Designing a minibinder against a TfoX/Sxy family protein

The target is a TfoX/Sxy family protein from Nitrososphaerota, possibly a single domain of it: MKFQKANAEMVSFFDAIAPAAGAGIEKRKMFGYPCRFVNGNLFMGLYNNNMILRLPENDRADFVKLGGKPFEPMPGRIMKEYVLVPKEMIRSRGLKAWIGRSLSYASALPPKQKKAKKKK

The starting binder has 69 residues: SRATFIIYPDGEVKSPDGEEIEIVAGAYDPERDVYLLWVKLADGRIFLATIPSDVDIENEPYTAEAEEI

Co-folded model of the target and the binder:
């Protein structure tokens, strides 16, 4: 598995399909990849040429049936609350609906309090 | 063993000596509220940096301690 910098085309596409900042939604970056948090809870982000979404168990099971994958960044390290959206599914018409489900799920989680300082 | 790495906002990682370090994986762990970053040295050793989520990794370099796995 090769970890790559986000290319400008993928970043532009991500910004076009992701919910806009505001109403508790924040744009952040993790190791150079754009991502989105709501009330302090990560719900989506770019990862290499793929995307991750945070979803409840039943939605994760349904998404995997449609071609998604468990998020396993390292062998044996499954990040339970996430699914990986393969590159070939990122531009699919149905993806915005799954992003909406991810946002709804994360919005219902207990808010994480911002740590002191910032800002941005 | 343990090592120190400098993490840059653009996603680059370097040793304190300035050597470019390969990133092999990254994630956010909501249970521990930390970022996880896996890196691989030229000799093949893999280290895991655990970074508190309140650290500003977006705007300035951050010096992280990591443990060999």
């Amino acid at each position: 598995m090769k970890f790559q910098k986000a290319n400008a085309e993928m970043v532009s596409f991500f910004d076009a399909i992701a919910p806009a900042a505001g109403a508790g939604i924040e744009k952040r970056k993790m190791f150079g990849y754009p991502c989105r948090f709501v009330n302090g809870n990560l719900f989506m982000g770019l990862y290499n040429n793929n995307m991750i979404l945070r979803l409840p168990e039943n939605d994760r099971a349904d998404f995997v049936k449609l071609g998604g994958k468990p998020f396993e960044p390292m062998p044996g390290r499954i990040m339970k609350e996430y699914v990986l959206v393969p590159k070939e599914m990122i531009r699919s018409r149905g993806l915005k609906a799954w992003i909406g489900r991810s946002l709804s799920y994360a919005s219902a989680l207990p808010p994480k309090q911002k740590k002191a300082k910032k800002k941005k | 063993s343990r090592a120190t790495f400098i993490i840059y906002p653009d996603g680059e990682v370097k040793s304190p000596d300035g050597e470019e370090i390969e990133i092999v994986a990254g994630a956010y762990d909501p249970e521990r509220d930390v970022y996880l970053l896996w890196v691989k040295l030229a000799d093949g050793r893999i280290f895991l940096a655990t970074i508190p989520s309140d650290v500003d990794i977006e705007n300035e370099p951050y010096t992280a301690e990591a443990e060999e796995i």

The binder's third and fourth strands meet a largely hydrophobic site that includes target Met30, Phe31, Phe71, Pro73, Met74, Met79 and Tyr82, with lysines and arginines around it. All structures and outcomes here come from computer predictions of the interface, and none is measured. Each variant changes the binder and is compared with the reference, the best design up to that point.

Glu12 makes no steady contact, and loop residue Asp54 rests against target Lys115. Is glutamine in place of Glu12, with glutamate in place of Asp54, affinity-enhancing, affinity-reducing or affinity-neutral?

Result: Predicted to be affinity-neutral, so the reference stays. Neither new residue holds a steady contact, which suggests that touching Lys115 from here is worth little.

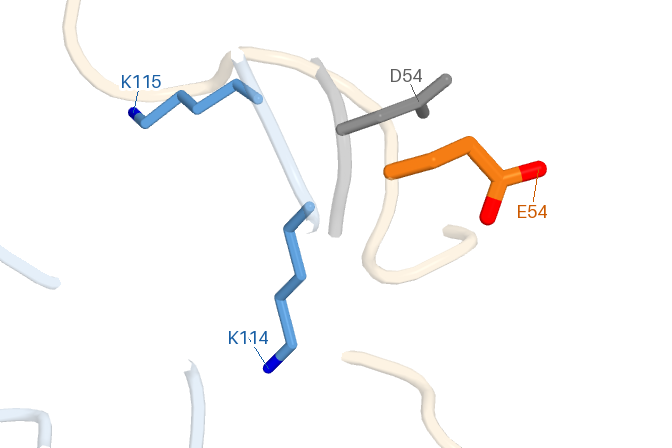
Glutamate in place of Asp54 near target Lys114 and Lys115, with the old side chain gray, the new one orange and target residues blue. Each close-up shows one of several predicted models, with close polar atoms joined by dashes; the text counts only contacts that most of the models share.

Tyr28, in the third strand, packs against target Met30 and Leu42 and hydrogen-bonds to Lys112 and, through its backbone, to Tyr82. With glutamate in place of Tyr28, how does the binder compare?

Result: It is predicted to bind better and becomes the reference. Glu28 keeps the packing, hydrogen-bonds to Tyr82 and forms a salt bridge with Lys112. Its methylene groups probably cover the hydrophobic residues while its carboxylate gives the lysine a charged partner.

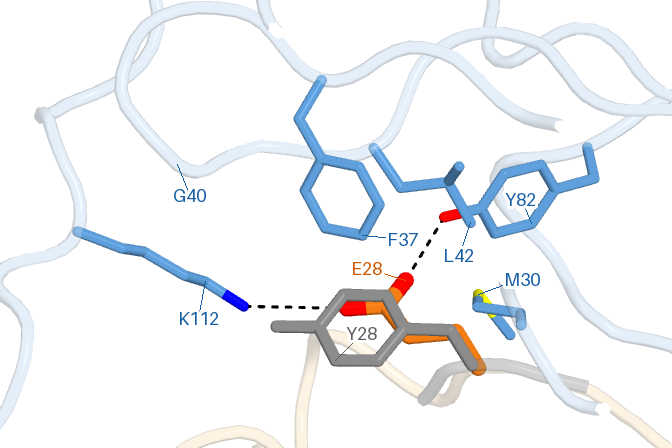
Glutamate in place of Tyr28, with target Met30, Leu42, Tyr82 and Lys112.

Ala25, in the same strand, lies against target Pro73 and Met74. What is the effect of phenylalanine in place of Ala25?

Result: Strongly unfavourable in the prediction. The ring adds contact with target Tyr47, but binder Ala27 loses target Met79 and Glu28 loses its hydrogen bond to target Tyr82. The bulk probably keeps the strand from seating properly.

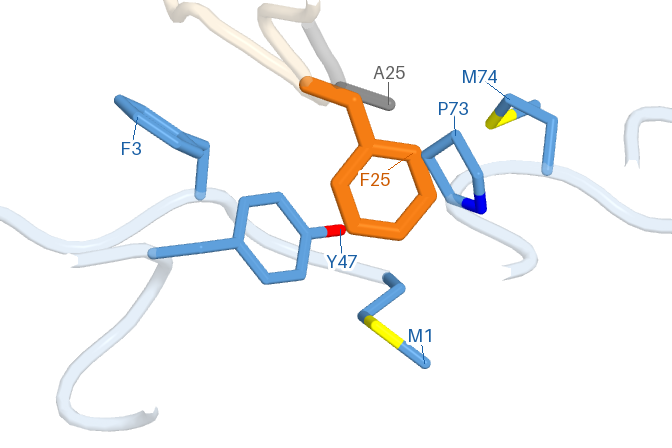
Phenylalanine in place of Ala25, with target Tyr47, Pro73 and Met74.

Ala27 touches target Phe71 and Met79, while Leu37, in the fourth strand, touches target Phe31. Does glutamate in place of Ala27, with methionine in place of Leu37, enhance affinity, reduce it or leave it alone?

Result: Predicted affinity falls sharply, and the binder cannot be placed on the target with confidence. Burying a carboxylate among hydrophobic side chains is a plausible cause, though the two changes are not separated.

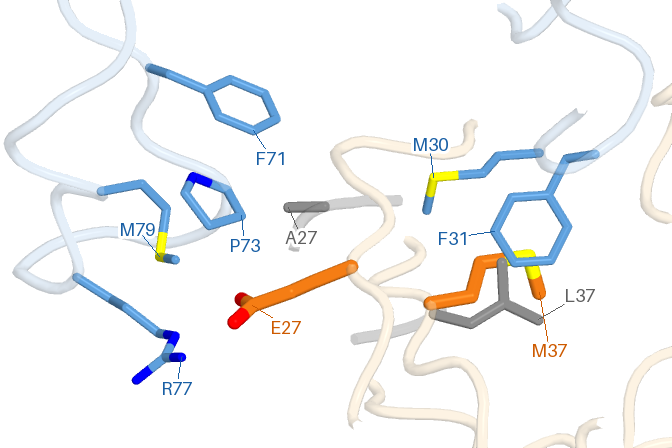
Glutamate in place of Ala27 and methionine in place of Leu37, with target Phe31, Phe71 and Met79.

How does the binder compare with the reference given only phenylalanine in place of Leu37, the residue packed against target Phe31?

Result: It is expected to bind comparably and is not kept. Phe37 still meets Phe31. Binder Pro9 gains a backbone hydrogen bond with target Gly32, while binder Val24 loses target Met74. Either hydrophobic side chain seems adequate here.

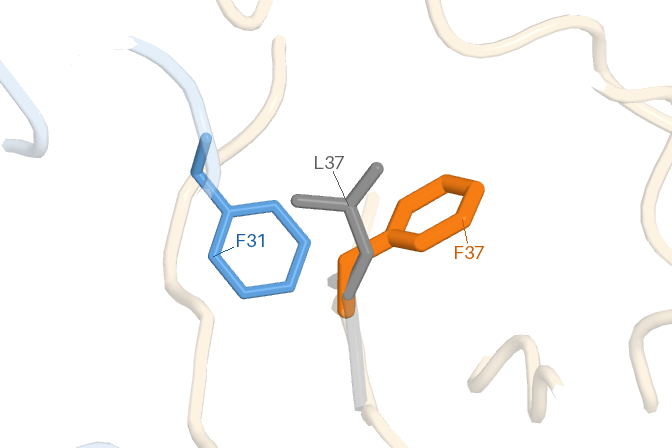
Phenylalanine in place of Leu37, beside target Phe31.

Gly11, in the second strand, grazes target Phe31 and Gly32, and Trp38, in the fourth, covers target Pro73, Met74 and Arg77. What is the effect of asparagine in place of Gly11 and valine in place of Trp38?

Result: Predicted binding suffers badly. Asn11 packs against Phe31 and hydrogen-bonds to its backbone, but Val38 reaches only Met74, and binder Ile7, Val24 and Ala25 each lose a contact. Losing the broad indole or crowding position 11 could be responsible.

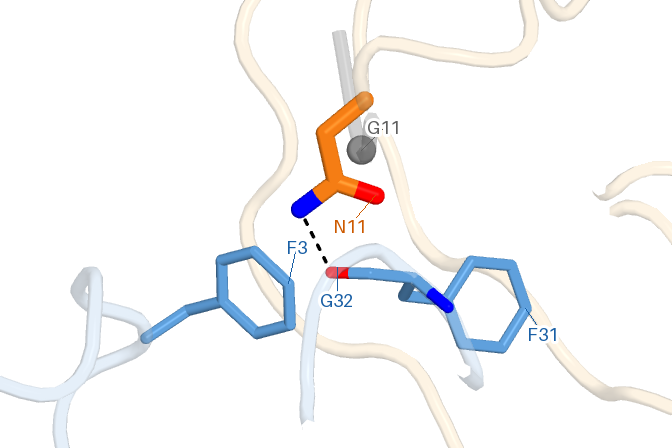
Asparagine in place of Gly11, with target Phe3, Phe31 and Gly32.

Gly11 only brushes the target, and Asp29, in the third strand, leans on target Met79. Is leucine in place of Gly11, with isoleucine in place of Asp29, enhancing, reducing or neutral for affinity?

Result: Strongly affinity-reducing, as modelled. Leu11 reaches target Phe3, Lys5 and Phe31, while Ile29 hardly meets Met79 and binder Glu31 loses a salt bridge with target Lys80. Both replacements of Gly11 cost binder Ile7 its contact with Phe31, which hints at crowding, though neither comes alone.

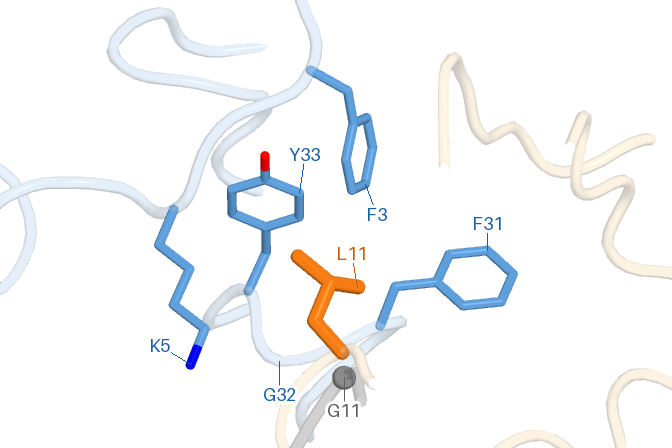
Leucine in place of Gly11, with target Phe3, Lys5 and Phe31.

Ile23, in the third strand, packs against target Phe3. With methionine in place of Ile23, how does the binder compare?

Result: It is predicted to bind better and is the new reference. Met23 lies against target Met74 instead. Binder Pro9 gains a backbone hydrogen bond with target Gly32, and Asp10 a salt bridge with target Lys2, although binder Tyr35 and Leu37 leave target Phe31. Removing a branch next to the backbone may let the binder settle differently.

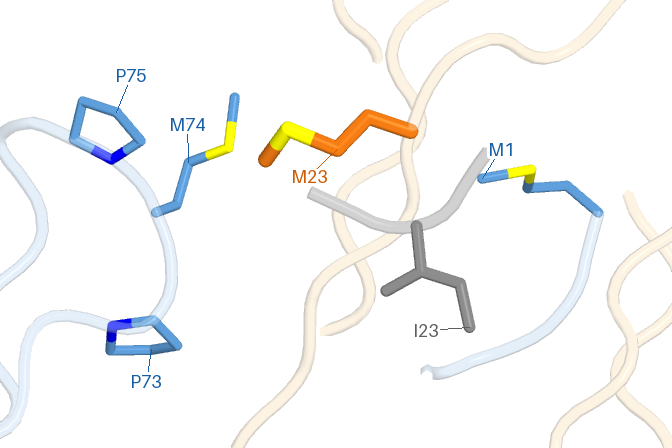
Methionine in place of Ile23, with the old binder laid onto the new pose and target Met1, Pro73, Met74 and Pro75 drawn.

Gly26, midway along the third strand, hydrogen-bonds through its backbone to target Tyr47. What is the effect of methionine in place of Gly26?

Result: Unfavourable for predicted binding. Met26 keeps that bond and touches target Phe3, Met30, Phe31, Tyr33 and Tyr47, yet binder Ala27 loses target Phe71 and Glu58 loses a salt bridge with target Arg28. The added side chain seems to disturb the fit more than it helps.

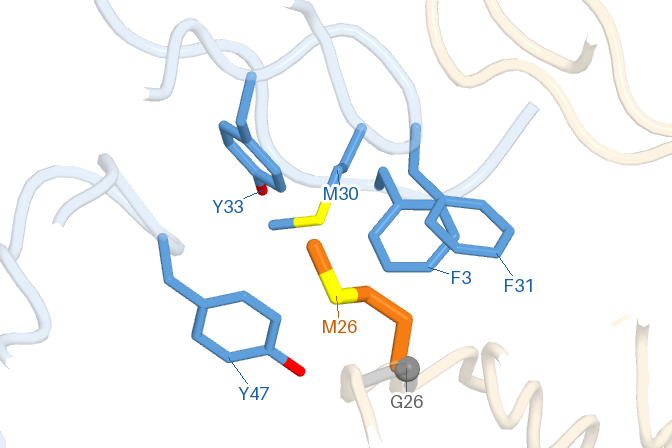
Methionine in place of Gly26, with target Phe3, Met30, Phe31, Tyr33 and Tyr47.

Ala27 faces target Phe71 and Met79. Does arginine in place of Ala27 raise affinity, lower it or make no difference?

Result: It lowers predicted affinity greatly. Arg27 packs against target Ile52, Phe71, Met79 and Tyr82 and hydrogen-bonds to the backbone of Leu46. One such bond probably cannot repay the burial of a charge, a reading that also fits the glutamate variant.

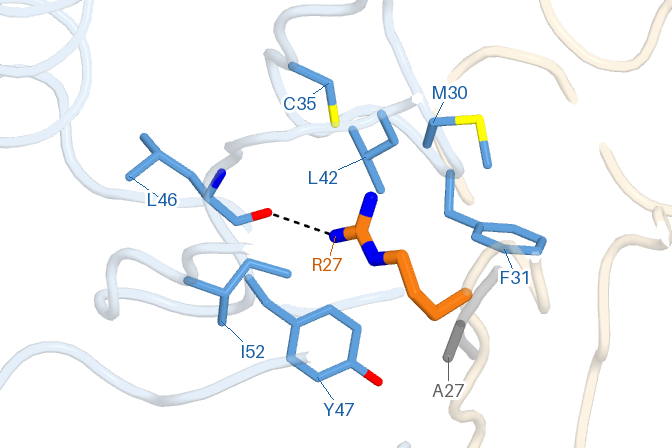
Arginine in place of Ala27, with target Leu42, Leu46, Tyr47 and Ile52.

Val13, in the second strand, shares a backbone hydrogen bond with target Met1, and Gly26 bonds to target Tyr47. How does the binder compare with methionine in place of Val13 and aspartate in place of Gly26?

Result: It is expected to bind far worse. The pose shifts, both bonds disappear, and both new residues rest on target Phe31. Binder Asp10 also loses target Lys2. A charge amid aromatic rings may be costly, but either change could drive the movement.

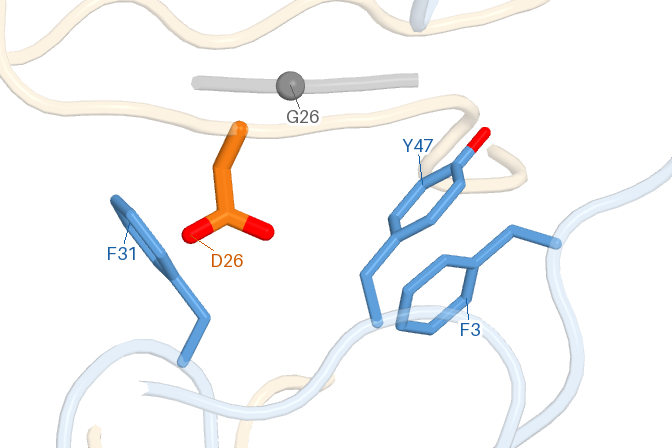
Aspartate in place of Gly26, with target Phe3, Phe31 and Tyr47.

Ala66, in the sixth strand, has no lasting contact with the target. What is the effect of glycine in place of Ala66?

Result: Neutral in the prediction, and the reference stands. Gly66 is equally remote. The bond from binder Pro9 to target Gly32 disappears, suggesting that it is dispensable.

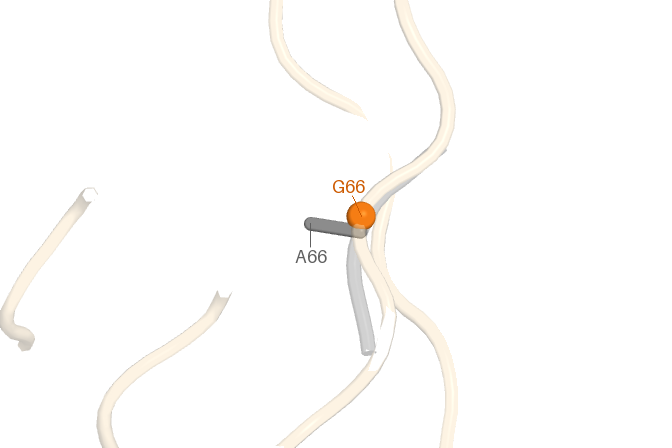
Glycine in place of Ala66, with no target residue close enough to draw.

In the binder's loops, Asp10 forms a salt bridge with target Lys2, and Glu31 sits near the like charge of target Glu81. Is glutamate in place of Asp10, with tyrosine in place of Glu31, enhancing, reducing or neutral?

Result: Affinity-neutral, as computed, so neither is kept. Glu10 pairs with target Lys29 instead, and Tyr31 packs against Glu81. Relieving the repulsion brings no evident net gain, perhaps because other contacts are traded at the same time.

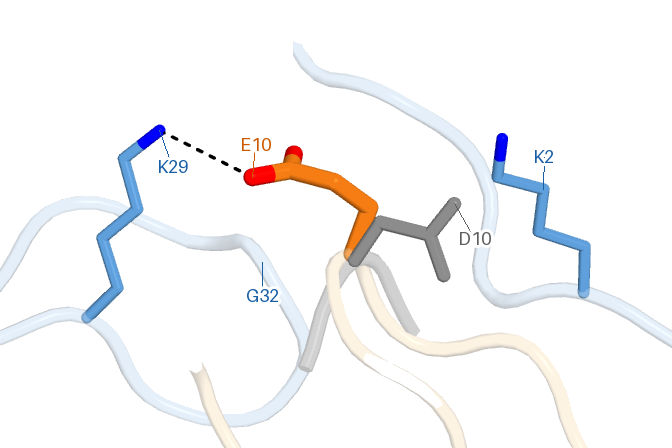
Glutamate in place of Asp10, with target Lys2, Lys29 and Gly32.

Glu22, in the third strand, skims target Met1, and Asp29 rests on target Met79. With methionine in place of Glu22 and glutamate in place of Asp29, how does the binder compare?

Result: It is predicted to bind comparably, leaving the reference unchanged. Met22 remains at the fringe and Glu29 keeps Met79, so the target presumably meets much the same surface.

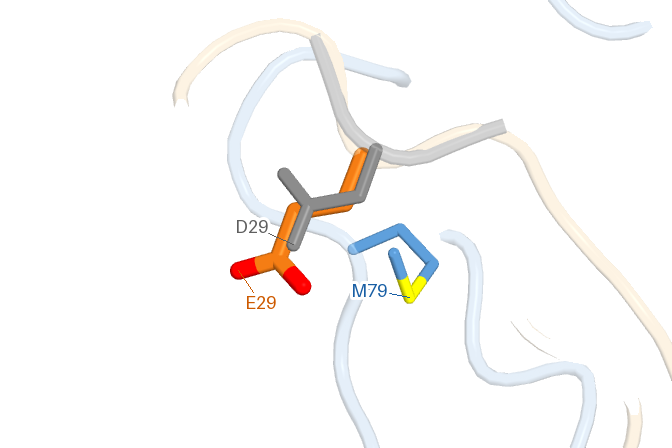
Glutamate in place of Asp29, beside target Met79.

Ala27 touches target Phe71 and Met79. Tyr35, in the fourth strand, packs against target Met30 and hydrogen-bonds to Arg28. What is the effect of valine in place of Ala27 and isoleucine in place of Tyr35?

Result: Favourable: predicted binding improves, and both changes enter the reference. Val27 adds target Tyr82 to its contacts, and Ile35 gives up the hydrogen bond but packs against both Met30 and Phe31. Binder Glu28 now bonds to Tyr82 through its backbone. Both new residues suit strands and probably fill hydrophobic space without burying a charge, though the credit cannot be divided.

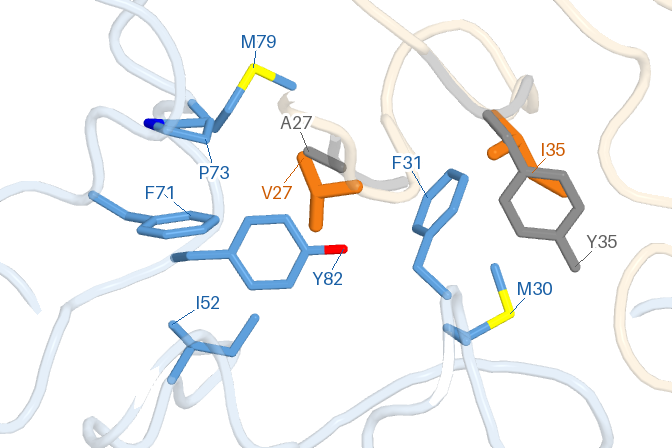
Valine in place of Ala27 and isoleucine in place of Tyr35, with target Met30, Phe31, Phe71, Met79 and Tyr82.

Ile21, in a loop, packs against target Met1. Does threonine in place of Ile21 enhance affinity, reduce it or leave it unchanged?

Result: It is predicted to reduce affinity. Thr21 exchanges the packing for a hydrogen bond to the backbone of Met1, and binder Ile46 loses target Met74. Hydrophobic cover seems more valuable here than a bond that water could also supply.

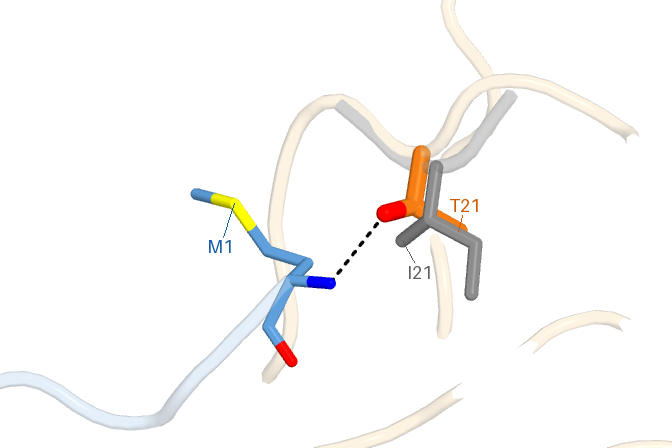
Threonine in place of Ile21, beside target Met1.

Val13 pairs backbone to backbone with target Met1. With serine in place of Val13, how does the binder compare with the reference?

Result: It is modelled to bind far worse. Ser13 has no steady contact and the pose shifts, breaking the backbone bond from binder Gly11 to target Phe3 and the salt bridge from Asp10 to target Lys2. Valine's preference for strands may hold this edge in shape, which would also fit the methionine variant.

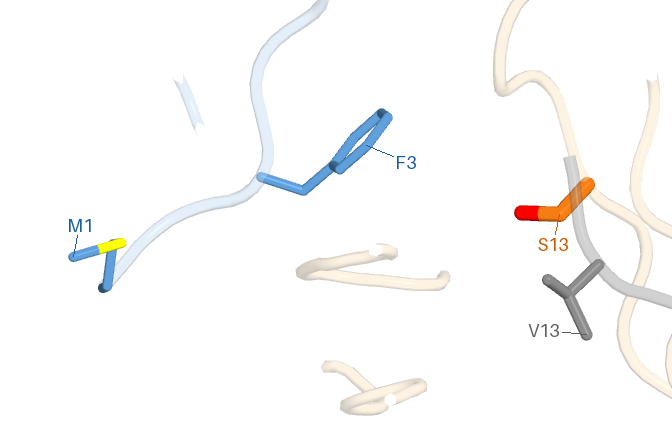
Serine in place of Val13, with target Met1 and Phe3.

Met23 lies against target Met74. What is the effect of phenylalanine in place of Met23?

Result: Neutral: predicted binding is essentially unaltered, and methionine stays. Phe23 also meets Met74, while binder Trp38 loses target Pro73. Like methionine, phenylalanine is hydrophobic and lacks isoleucine's branch next to the backbone, which may be why it serves as well.

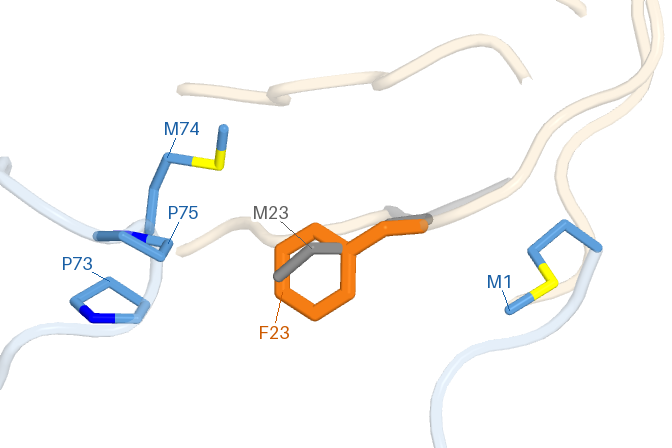
Phenylalanine in place of Met23, with target Met1, Pro73, Met74 and Pro75.

The best design carries methionine in place of Ile23, valine in place of Ala27, glutamate in place of Tyr28 and isoleucine in place of Tyr35. It is predicted to bind far better than the start, with a confidently modelled interface: SRATFIIYPDGEVKSPDGEEIEMVAGVEDPERDVILLWVKLADGRIFLATIPSDVDIENEPYTAEAEEI

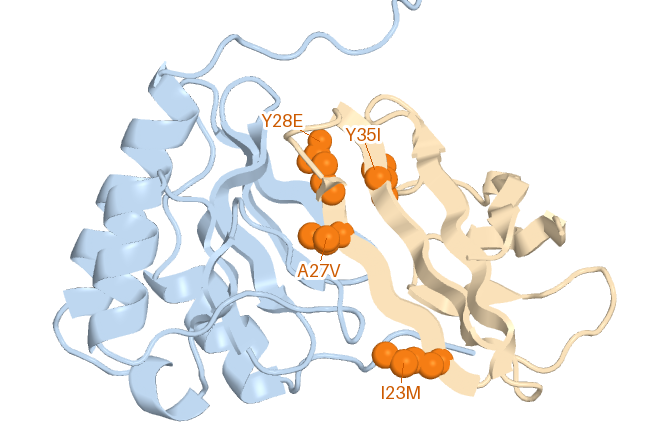
The final complex, with the target pale blue, the binder pale orange and side chains that differ from the start as orange spheres.

The predictions favour a binder whose third strand lies close against the target, with small residues at positions 25 and 26. They favour methionine or phenylalanine at 23 against target Met74, and glutamate at 28 to pair with target Lys112. Valine at 27, against target Phe71, Met79 and Tyr82, is favoured together with isoleucine at 35, against target Met30 and Phe31.

Along the target's N-terminus, they favour valine at 13 for backbone pairing and isoleucine at 21 for packing on Met1. Gly11 and Trp38 appear worth keeping, although each is replaced only alongside another change. The changes tried at 12, 22, 54 and 66 make little difference. The predictions argue against bulk at 25 or 26, charge at 27 and small polar residues at 13 or 21, and extra contacts often fail to help when they unsettle their neighbours.